Engineer: This site on the bacterial UPF0102 protein IAD18_04675 mixes exposed strand backbone, greasy side chains and charges of both signs. How does a helical minibinder satisfy all three?

The target is MAKHNIFGKKGEEAAFEVLLKNGYLIRDRNWRCGKYEIDIVAEKNNRIIIVEVKTRKEHVPDISQVITRAKIRHLIAAGNAYLSFFRLSNEIQFDVILITGEDENDFTVEHIPDAFMAPLQTYGQSSNL

The starting binder is MLTREEVLDEIAFYKKLVRIYKQQLADVRAGKIKAPSPTFAGKLERNIAHNEGQVRYFQAMLQ

Structure prediction before any mutation:
């Protein structure tokens, strides 16, 4: 999670609380490997779950307005790097946590499980997404 | 690079996770809560081991 987010420690705690409440087993936070960065890595239902935490002042009705195609590609690559690093063969799931509000004393948290999927690997094309 | 304070924060974070999941494991084994699947206790054990590994990793940064 960003070092200087406007929701501070309370925003971070709320993100973890939502995941714990939803039965996630949290593996790592702020995982970095070379150019890759993952806010939270968790596990549920035999899946490794890559969680991106996004902060906004105003409610956003559509997840496509909070995460770019470039960020999606980056997260897919980061997730594959995570699996390789720990030698895991799990399926990957991508979640988004939206924190919306004015500051650490006035925000809401929305957990969007399975917010997007990695592109299917086509026959004859290979990338370790 | 992480500062000493940031490394200590990581240690505290992973120690908290270990406490939480060890308590869940104990509660499942005692029948105080129902496991969501037959493999849940095993998953908890593996997750605890991973979190304990993170504690050791960050502790080593302090020497």
């Amino acid at each position: 999670m960003a070092k200087h987010n406007i929701f501070g420690k309370k925003g971070e705690e709320a993100a973890f609380e939502v995941l714990l409440k939803n039965g996630y087993l949290i593996r790592d936070r702020n995982w970095r490997c070379g150019k890759y960065e993952i806010d939270i890595v968790a596990e549920k239902n035999n899946r490794i779950i890559i969680v991106e935490v996004k902060t906004r002042k105003e409610h956003v009705p559509d997840i496509s307005q909070v995460i770019t195609r470039a960020k999606i590609r980056h997260l897919i690559a980061a997730g594959n790097a995570y699996l390789s690093f720990f030698r895991l063969s799990n399926e990957i799931q991508f979640d988004v946590i939206l924190i919306t509000g004015e500051d650490e004393n006035d925000f809401t948290v929305e957990h969007i499980p399975d917010a997007f999927m990695a592109p299917l690997q086509t026959y004859g094309q290979s990338s370790n997404l | 690079m992480l500062t000493r304070e940031e490394v200590l924060d990581e240690i505290a974070f992973y120690k908290k996770l270990v406490r939480i999941y060890k308590q869940q494991l104990a509660d499942v084994r005692a029948g105080k809560i129902k496991a969501p699947s037959p493999t849940f206790a095993g998953k908890l054990e593996r997750n605890i081991a991973h979190n304990e590994g993170q504690v050791r990793y960050f502790q080593a940064m302090l020497q």

Analyst: All structures and binding effects here are computed, not measured. The binder lays two helices against the target's strand running from Leu25 to Arg29, with target Phe16, Leu20 and Phe86 alongside.

Engineer: What does D9Q+Y14D+H50D do?

Analyst: It is predicted to be severely deleterious, and the binder sits differently. Binder Tyr14 and His50 both lie against target Asp28 in the starting design, whereas the new aspartates make no lasting contact, perhaps through charge repulsion. Binder Gln9 also drops a hydrogen bond to target Arg29.

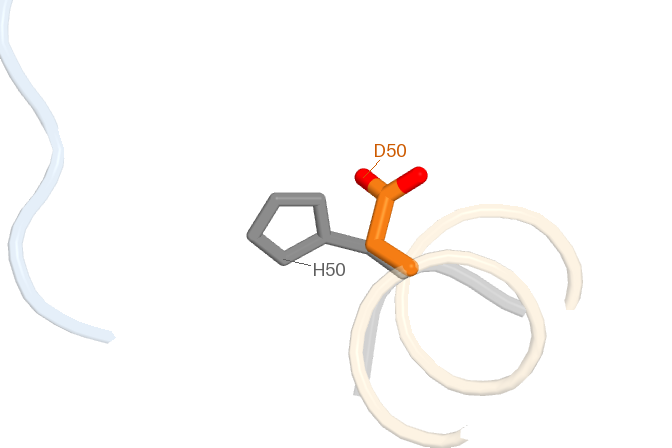
H50D, with the old binder laid onto the new pose; close-ups show old side chains gray, new ones orange and target residues blue, though none is near enough here. The close-ups each come from a single predicted structure, whose polar contacts are dashed; the text counts only contacts that most of the models share.

Engineer: And N51Y alone?

Analyst: Computed binding goes down sharply, leaving no reliable placement. Binder Asn51, on the second helix, hydrogen-bonds to the backbone of target Ile26 and Arg27. A bulky ring probably cannot replace that compact amide.

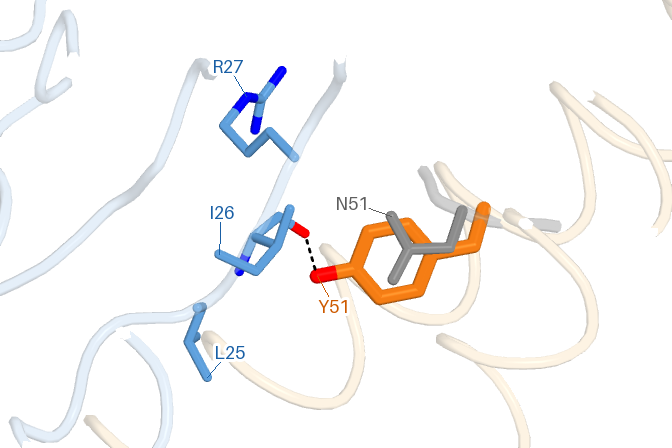
N51Y beside target Leu25, Ile26 and Arg27.

Engineer: What about E6D+D9P+K43L?

Analyst: It is predicted to be neutral, so the reference stays. Binder Leu43 trades a hydrogen bond to target Asn46 for contact with target Leu25 and Glu43, while binder Pro9 keeps the backbone bond to target Arg29. Bonds to the target's Ile26 backbone disappear, so gains and losses may cancel.

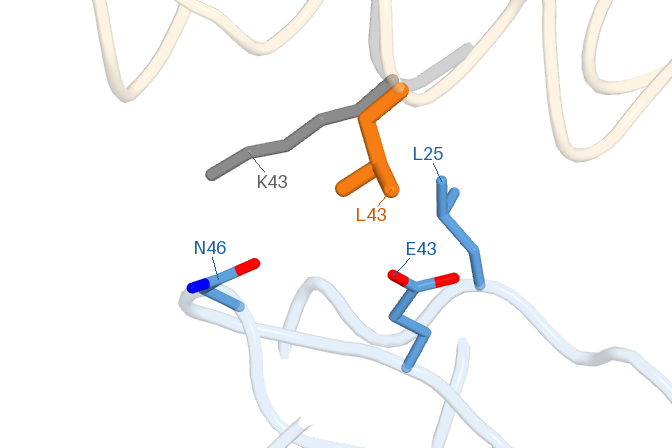
K43L with target Leu25, Glu43 and Asn46.

Engineer: How does E10N+V18I+R19K fare?

Analyst: This mutant outperforms in silico and becomes the reference. Binder Asn10, on the first helix, replaces a salt bridge to target Arg29 with a hydrogen bond, while binder positions 18 and 19 stay off the interface. The contacts don't explain the gain.

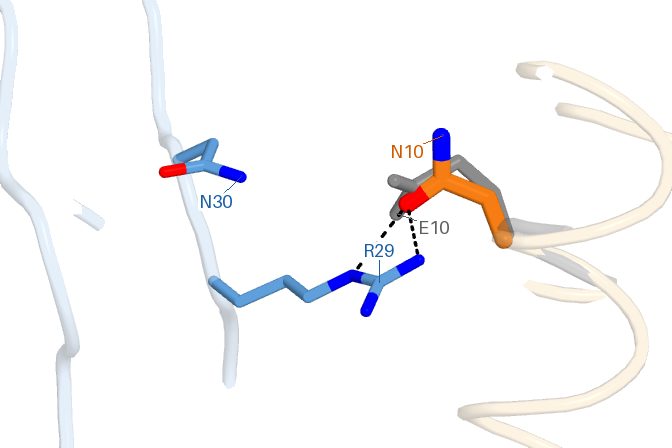
E10N near target Arg29 and Asn30.

Engineer: What comes of L17V+H50Y+Q54R?

Analyst: The modelled interface deteriorates badly, with no trustworthy pose. In the reference, binder Leu17 covers target Ile26, and binder His50 and Gln54 hydrogen-bond to target Asp28. Valine may fall short, or the larger residues may crowd each other.

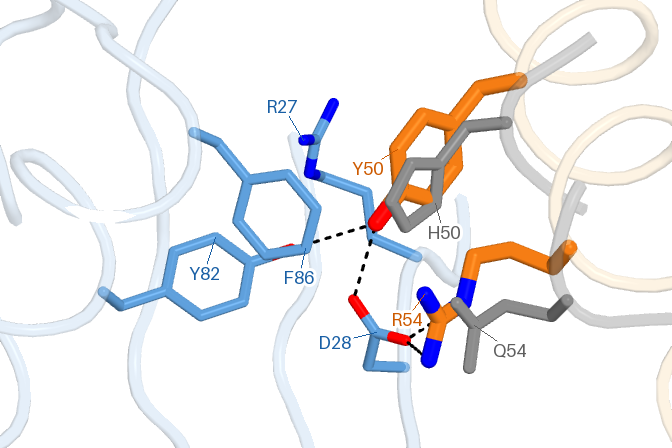
H50Y and Q54R with target Arg27, Asp28, Tyr82 and Phe86.

Engineer: And F13Y+Y21H+H50A?

Analyst: It is predicted to be highly damaging, and docking becomes uncertain. Three rings change together: binder Phe13 against target Phe16, binder Tyr21 against target Leu20 and Leu25, and binder His50 against target Arg27 and Phe86. None can be blamed alone.

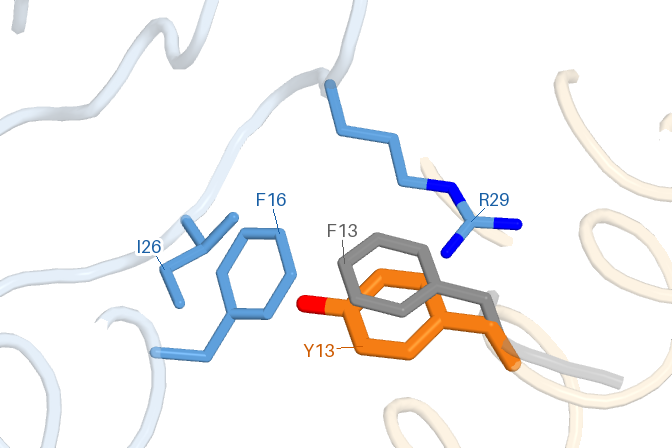
F13Y laid onto the earlier pose, with target Phe16, Ile26 and Arg29.

Engineer: What happens with T3S+Y21F+N47M?

Analyst: It underperforms greatly in silico, without a dependable pose. Binder Tyr21 and Asn47 both hydrogen-bond to the target's Ile26 backbone, and neither new side chain can do so. That may leave the strand unsatisfied. Binder Thr3 lies in a loop outside the interface.

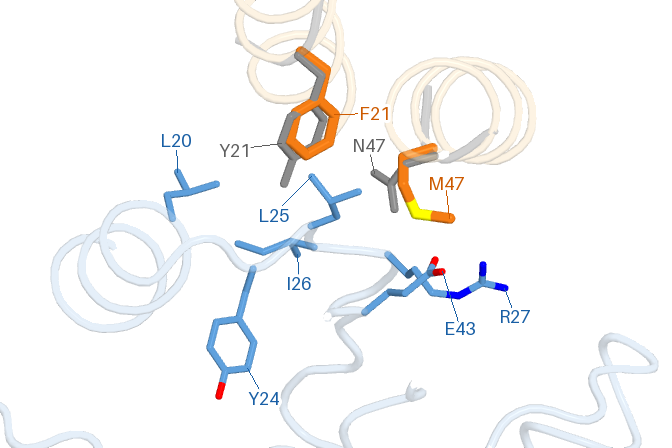
Y21F and N47M laid onto the earlier pose, with target Leu20, Tyr24 through Arg27, and Glu43.

Engineer: How about N51E?

Analyst: Computed binding falls steeply. Binder Glu51 forms a salt bridge with target Arg29 in a shifted pose, replacing asparagine's bonds to the strand backbone, and binder Tyr21 leaves target Leu20. Together with N51Y, this suggests the position needs a small hydrogen-bonding amide.

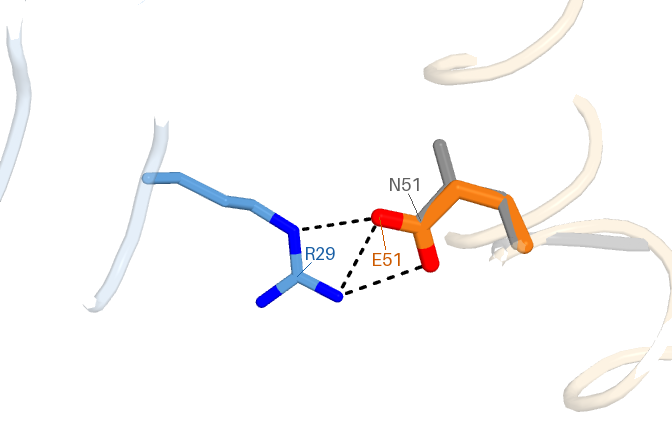
N51E with target Arg29, the old binder laid onto the new pose.

Engineer: What does F13R do?

Analyst: It is predicted to be strongly deleterious, and no convincing complex forms. Binder Phe13 rests against target Phe16 and Arg29. Arginine removes the aromatic surface and would bring positive charge near that target arginine, either of which could matter.

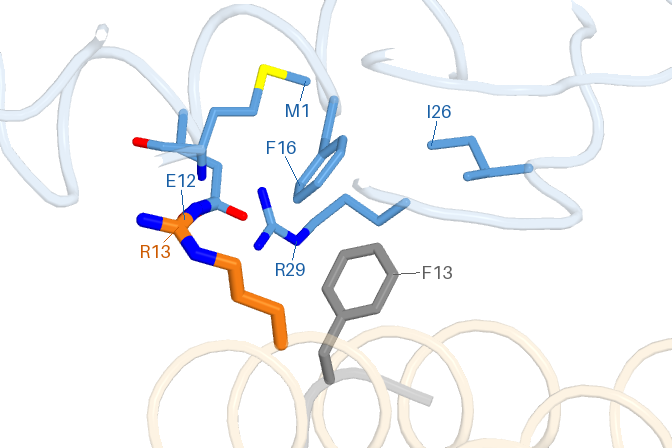
F13R among target Met1, Glu12, Phe16, Ile26 and Arg29.

Engineer: And N47M+Q54K+Q59E?

Analyst: The modelled interface improves, and all three carry forward. Binder Met47 gives up a backbone bond but spreads across target Leu25, Arg27 and Glu43. Binder Lys54 turns a hydrogen bond with target Asp28 into a salt bridge, while binder Glu59 stays clear. Either new contact could help, and N47M evidently isn't damaging in every combination.

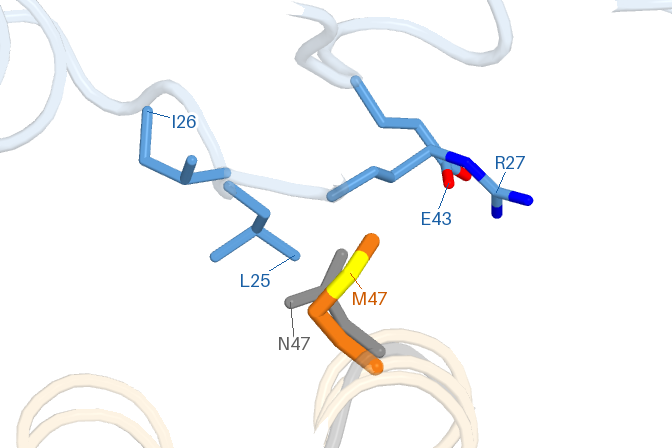
N47M with target Leu25, Ile26, Arg27 and Glu43.

Engineer: What about D9G?

Analyst: It is predicted to be tolerated, leaving the reference unchanged. Binder Asp9 now forms salt bridges with target Lys9 and Arg29, and glycine keeps only the backbone bond to the latter. Those charge pairs seem dispensable, perhaps because water competes for them.

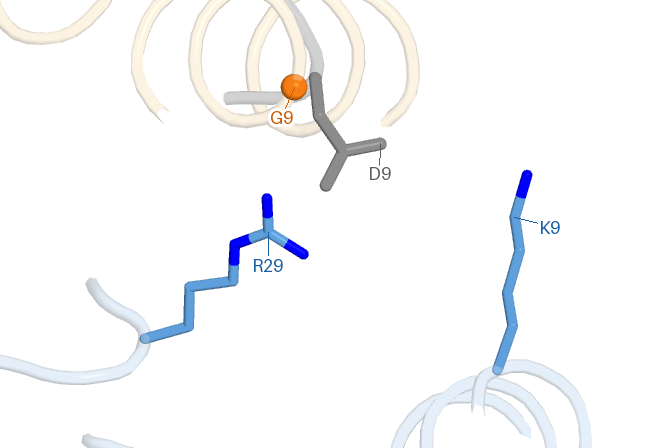
D9G near target Lys9 and Arg29.

Engineer: What is the effect of K43E?

Analyst: Computed binding goes up, making this the reference. Binder Lys43 hydrogen-bonds to target Asn46, whereas the glutamate only grazes target Leu25. Elsewhere, binder Leu17 gains contact with target Leu20. The benefit may be indirect, since the new side chain's contacts don't account for it.

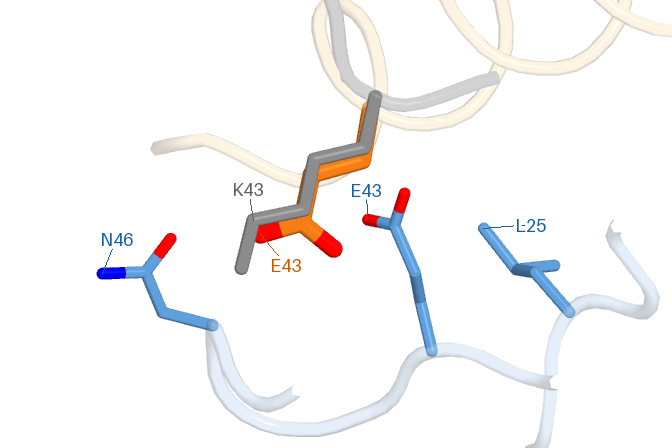
K43E with target Leu25, Glu43 and Asn46.

Engineer: And Y14S+Q24F+L44V?

Analyst: This mutant underperforms in silico. Binder Phe24 adds contact with target Leu20 and Leu25, and binder Val44 still meets target Leu25. But binder Ser14 loses tyrosine's contact with target Asp28 and its bond to the target's Arg29 backbone, and binder Asn51 releases the target's Ile26 backbone. The losses plausibly outweigh the added packing.

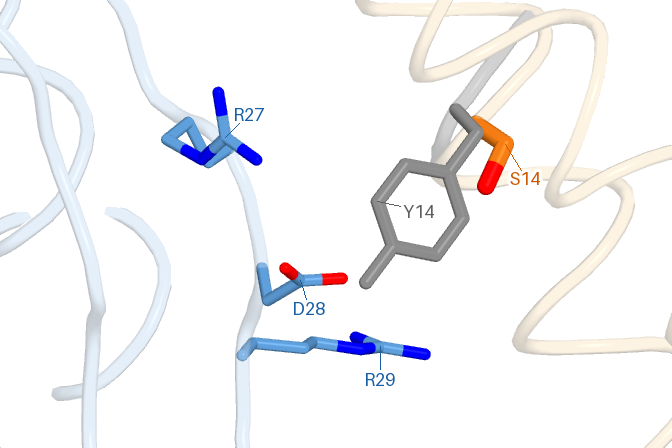
Y14S beside target Arg27, Asp28 and Arg29.

Engineer: How does D9E+L17I+H50Q turn out?

Analyst: The modelled interface deteriorates greatly. Binder Gln50 merely brushes target Arg27, losing histidine's bonds to that residue's backbone and to target Asp28, along with its contact with target Phe86. Binder Ile17 loosens from target Leu20 and Ile26, and binder Glu9 forms no salt bridge. Similar chemistry apparently cannot make up for different shape.

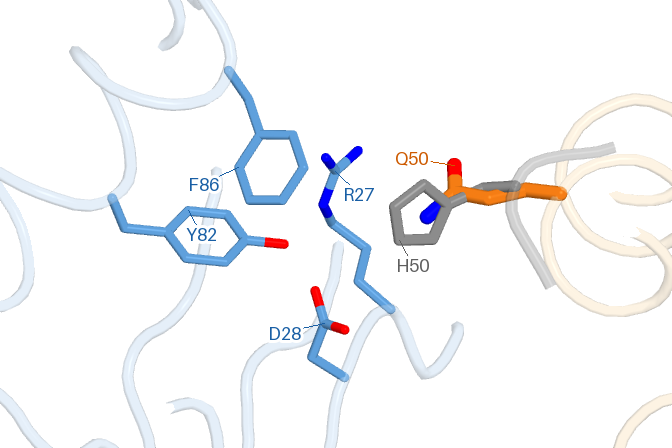
H50Q with target Arg27, Asp28, Tyr82 and Phe86.

Engineer: What about D9N+N10Y+F13L?

Analyst: It is predicted to be very damaging. Binder Tyr10 reaches target Asn30, Trp31 and Arg32, but binder Asn9 disengages and binder Leu13 abandons target Phe16 and Ile26 for Asp28 and Arg29. Target Leu20 loses binder Leu17 and Tyr21 too, so the first helix seems to slip off the hydrophobic patch.

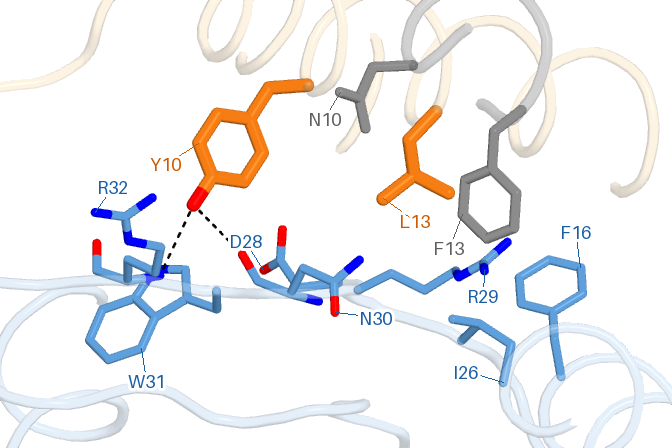
F13L and N10Y with target Phe16, Ile26 and Asp28 through Arg32.

Engineer: And M47F?

Analyst: Computed binding goes down. The ring meets the same target residues as methionine, Leu25 through Arg27 and Glu43. However, binder Tyr14 and His50 lose interactions with target Asp28, and binder Leu44 leaves target Leu25. The rigid ring probably displaces its neighbours.

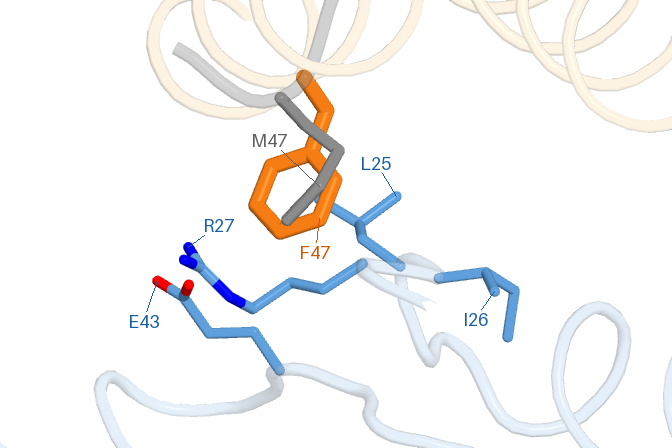
M47F against target Leu25, Ile26, Arg27 and Glu43.

Engineer: What does F13H+Y21F+K54Y give?

Analyst: It underperforms by a wide margin in silico. Binder Phe21 keeps its hydrophobic contacts but lacks the hydroxyl that bonds to the target's Ile26 backbone. Binder His13 loses target Ile26, and binder Tyr54 offers target Asp28 a hydrogen bond in place of a salt bridge. Each could contribute.

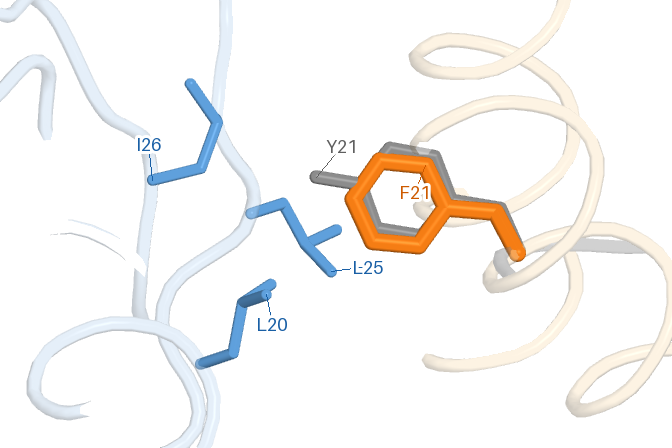
Y21F with target Leu20, Leu25 and Ile26.

Engineer: And D9E+N10F+K54R?

Analyst: The prediction is neutral, so the reference holds. Binder Arg54 preserves the salt bridge to target Asp28, and binder Glu9 the one to target Lys9. Binder Phe10 swaps a hydrogen bond for packing against target Arg29 and Asn30. Contacts with target Leu20 are lost, perhaps offset by binder Phe40 reaching target Leu25.

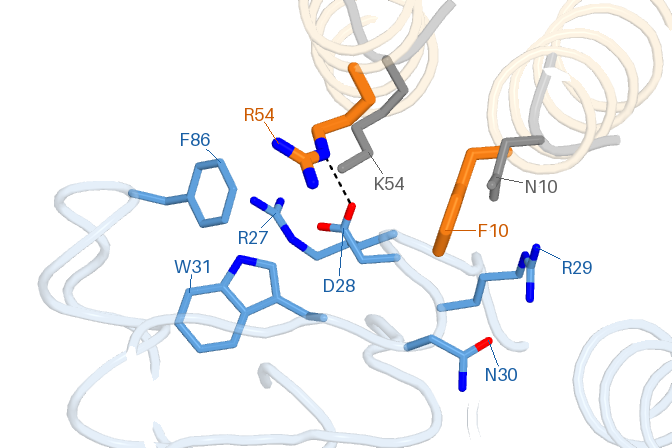
K54R and N10F with target Arg27 through Trp31, and Phe86.

Engineer: What about D9Q+E43Y+M47G?

Analyst: It is predicted to be severely deleterious. Binder Tyr43 gains backbone bonds to target Glu43 and Lys44, but binder Gly47 gives up nearly all of methionine's contacts, and binder Gln9 loses its salt bridges. Glycine likely leaves a gap and may also weaken the helix.

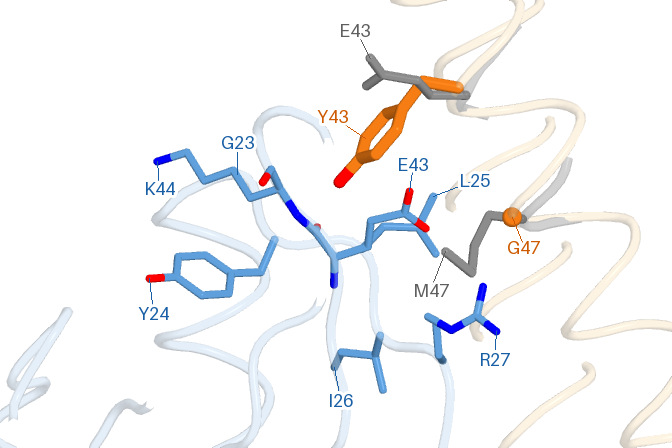
E43Y and M47G with target Gly23 through Arg27, Glu43 and Lys44.

Engineer: Which design comes out best overall?

Analyst: The one carrying E10N+V18I+R19K+K43E+N47M+Q54K+Q59E. It far outperforms the start in silico, with a confidently modelled interface.

Its sequence is MLTREEVLDNIAFYKKLIKIYKQQLADVRAGKIKAPSPTFAGELERMIAHNEGKVRYFEAMLQ

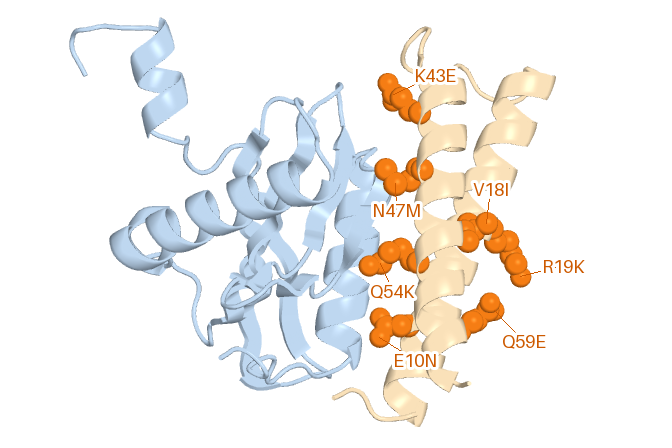
The final complex, with the target pale blue, the binder pale orange and side chains that differ from the start as orange spheres.

Engineer: So what does this target want from a binder?

Analyst: The predictions favor hydrogen bonds to its exposed strand, surrounded by well-fitted hydrophobic packing. On the binder's first helix, that means Phe13 and Leu17 over the target's Phe16, Leu20 and Ile26 patch, with Tyr14 and Tyr21 both packing and bonding to backbone. On the second, it means a small amide at 51, histidine at 50, flexible methionine at 47 and a positive residue at 54 facing target Asp28. Binder positions 9, 10 and 43 accept more variety.

Single mutants argue against arginine at binder position 13, tyrosine or glutamate at 51, and phenylalanine at 47. The case for keeping binder Tyr14, Leu17, Tyr21, His50 and the charge at 54 rests on combined mutations, so it is less certain. Avoid gaining peripheral contacts at the cost of those along the strand.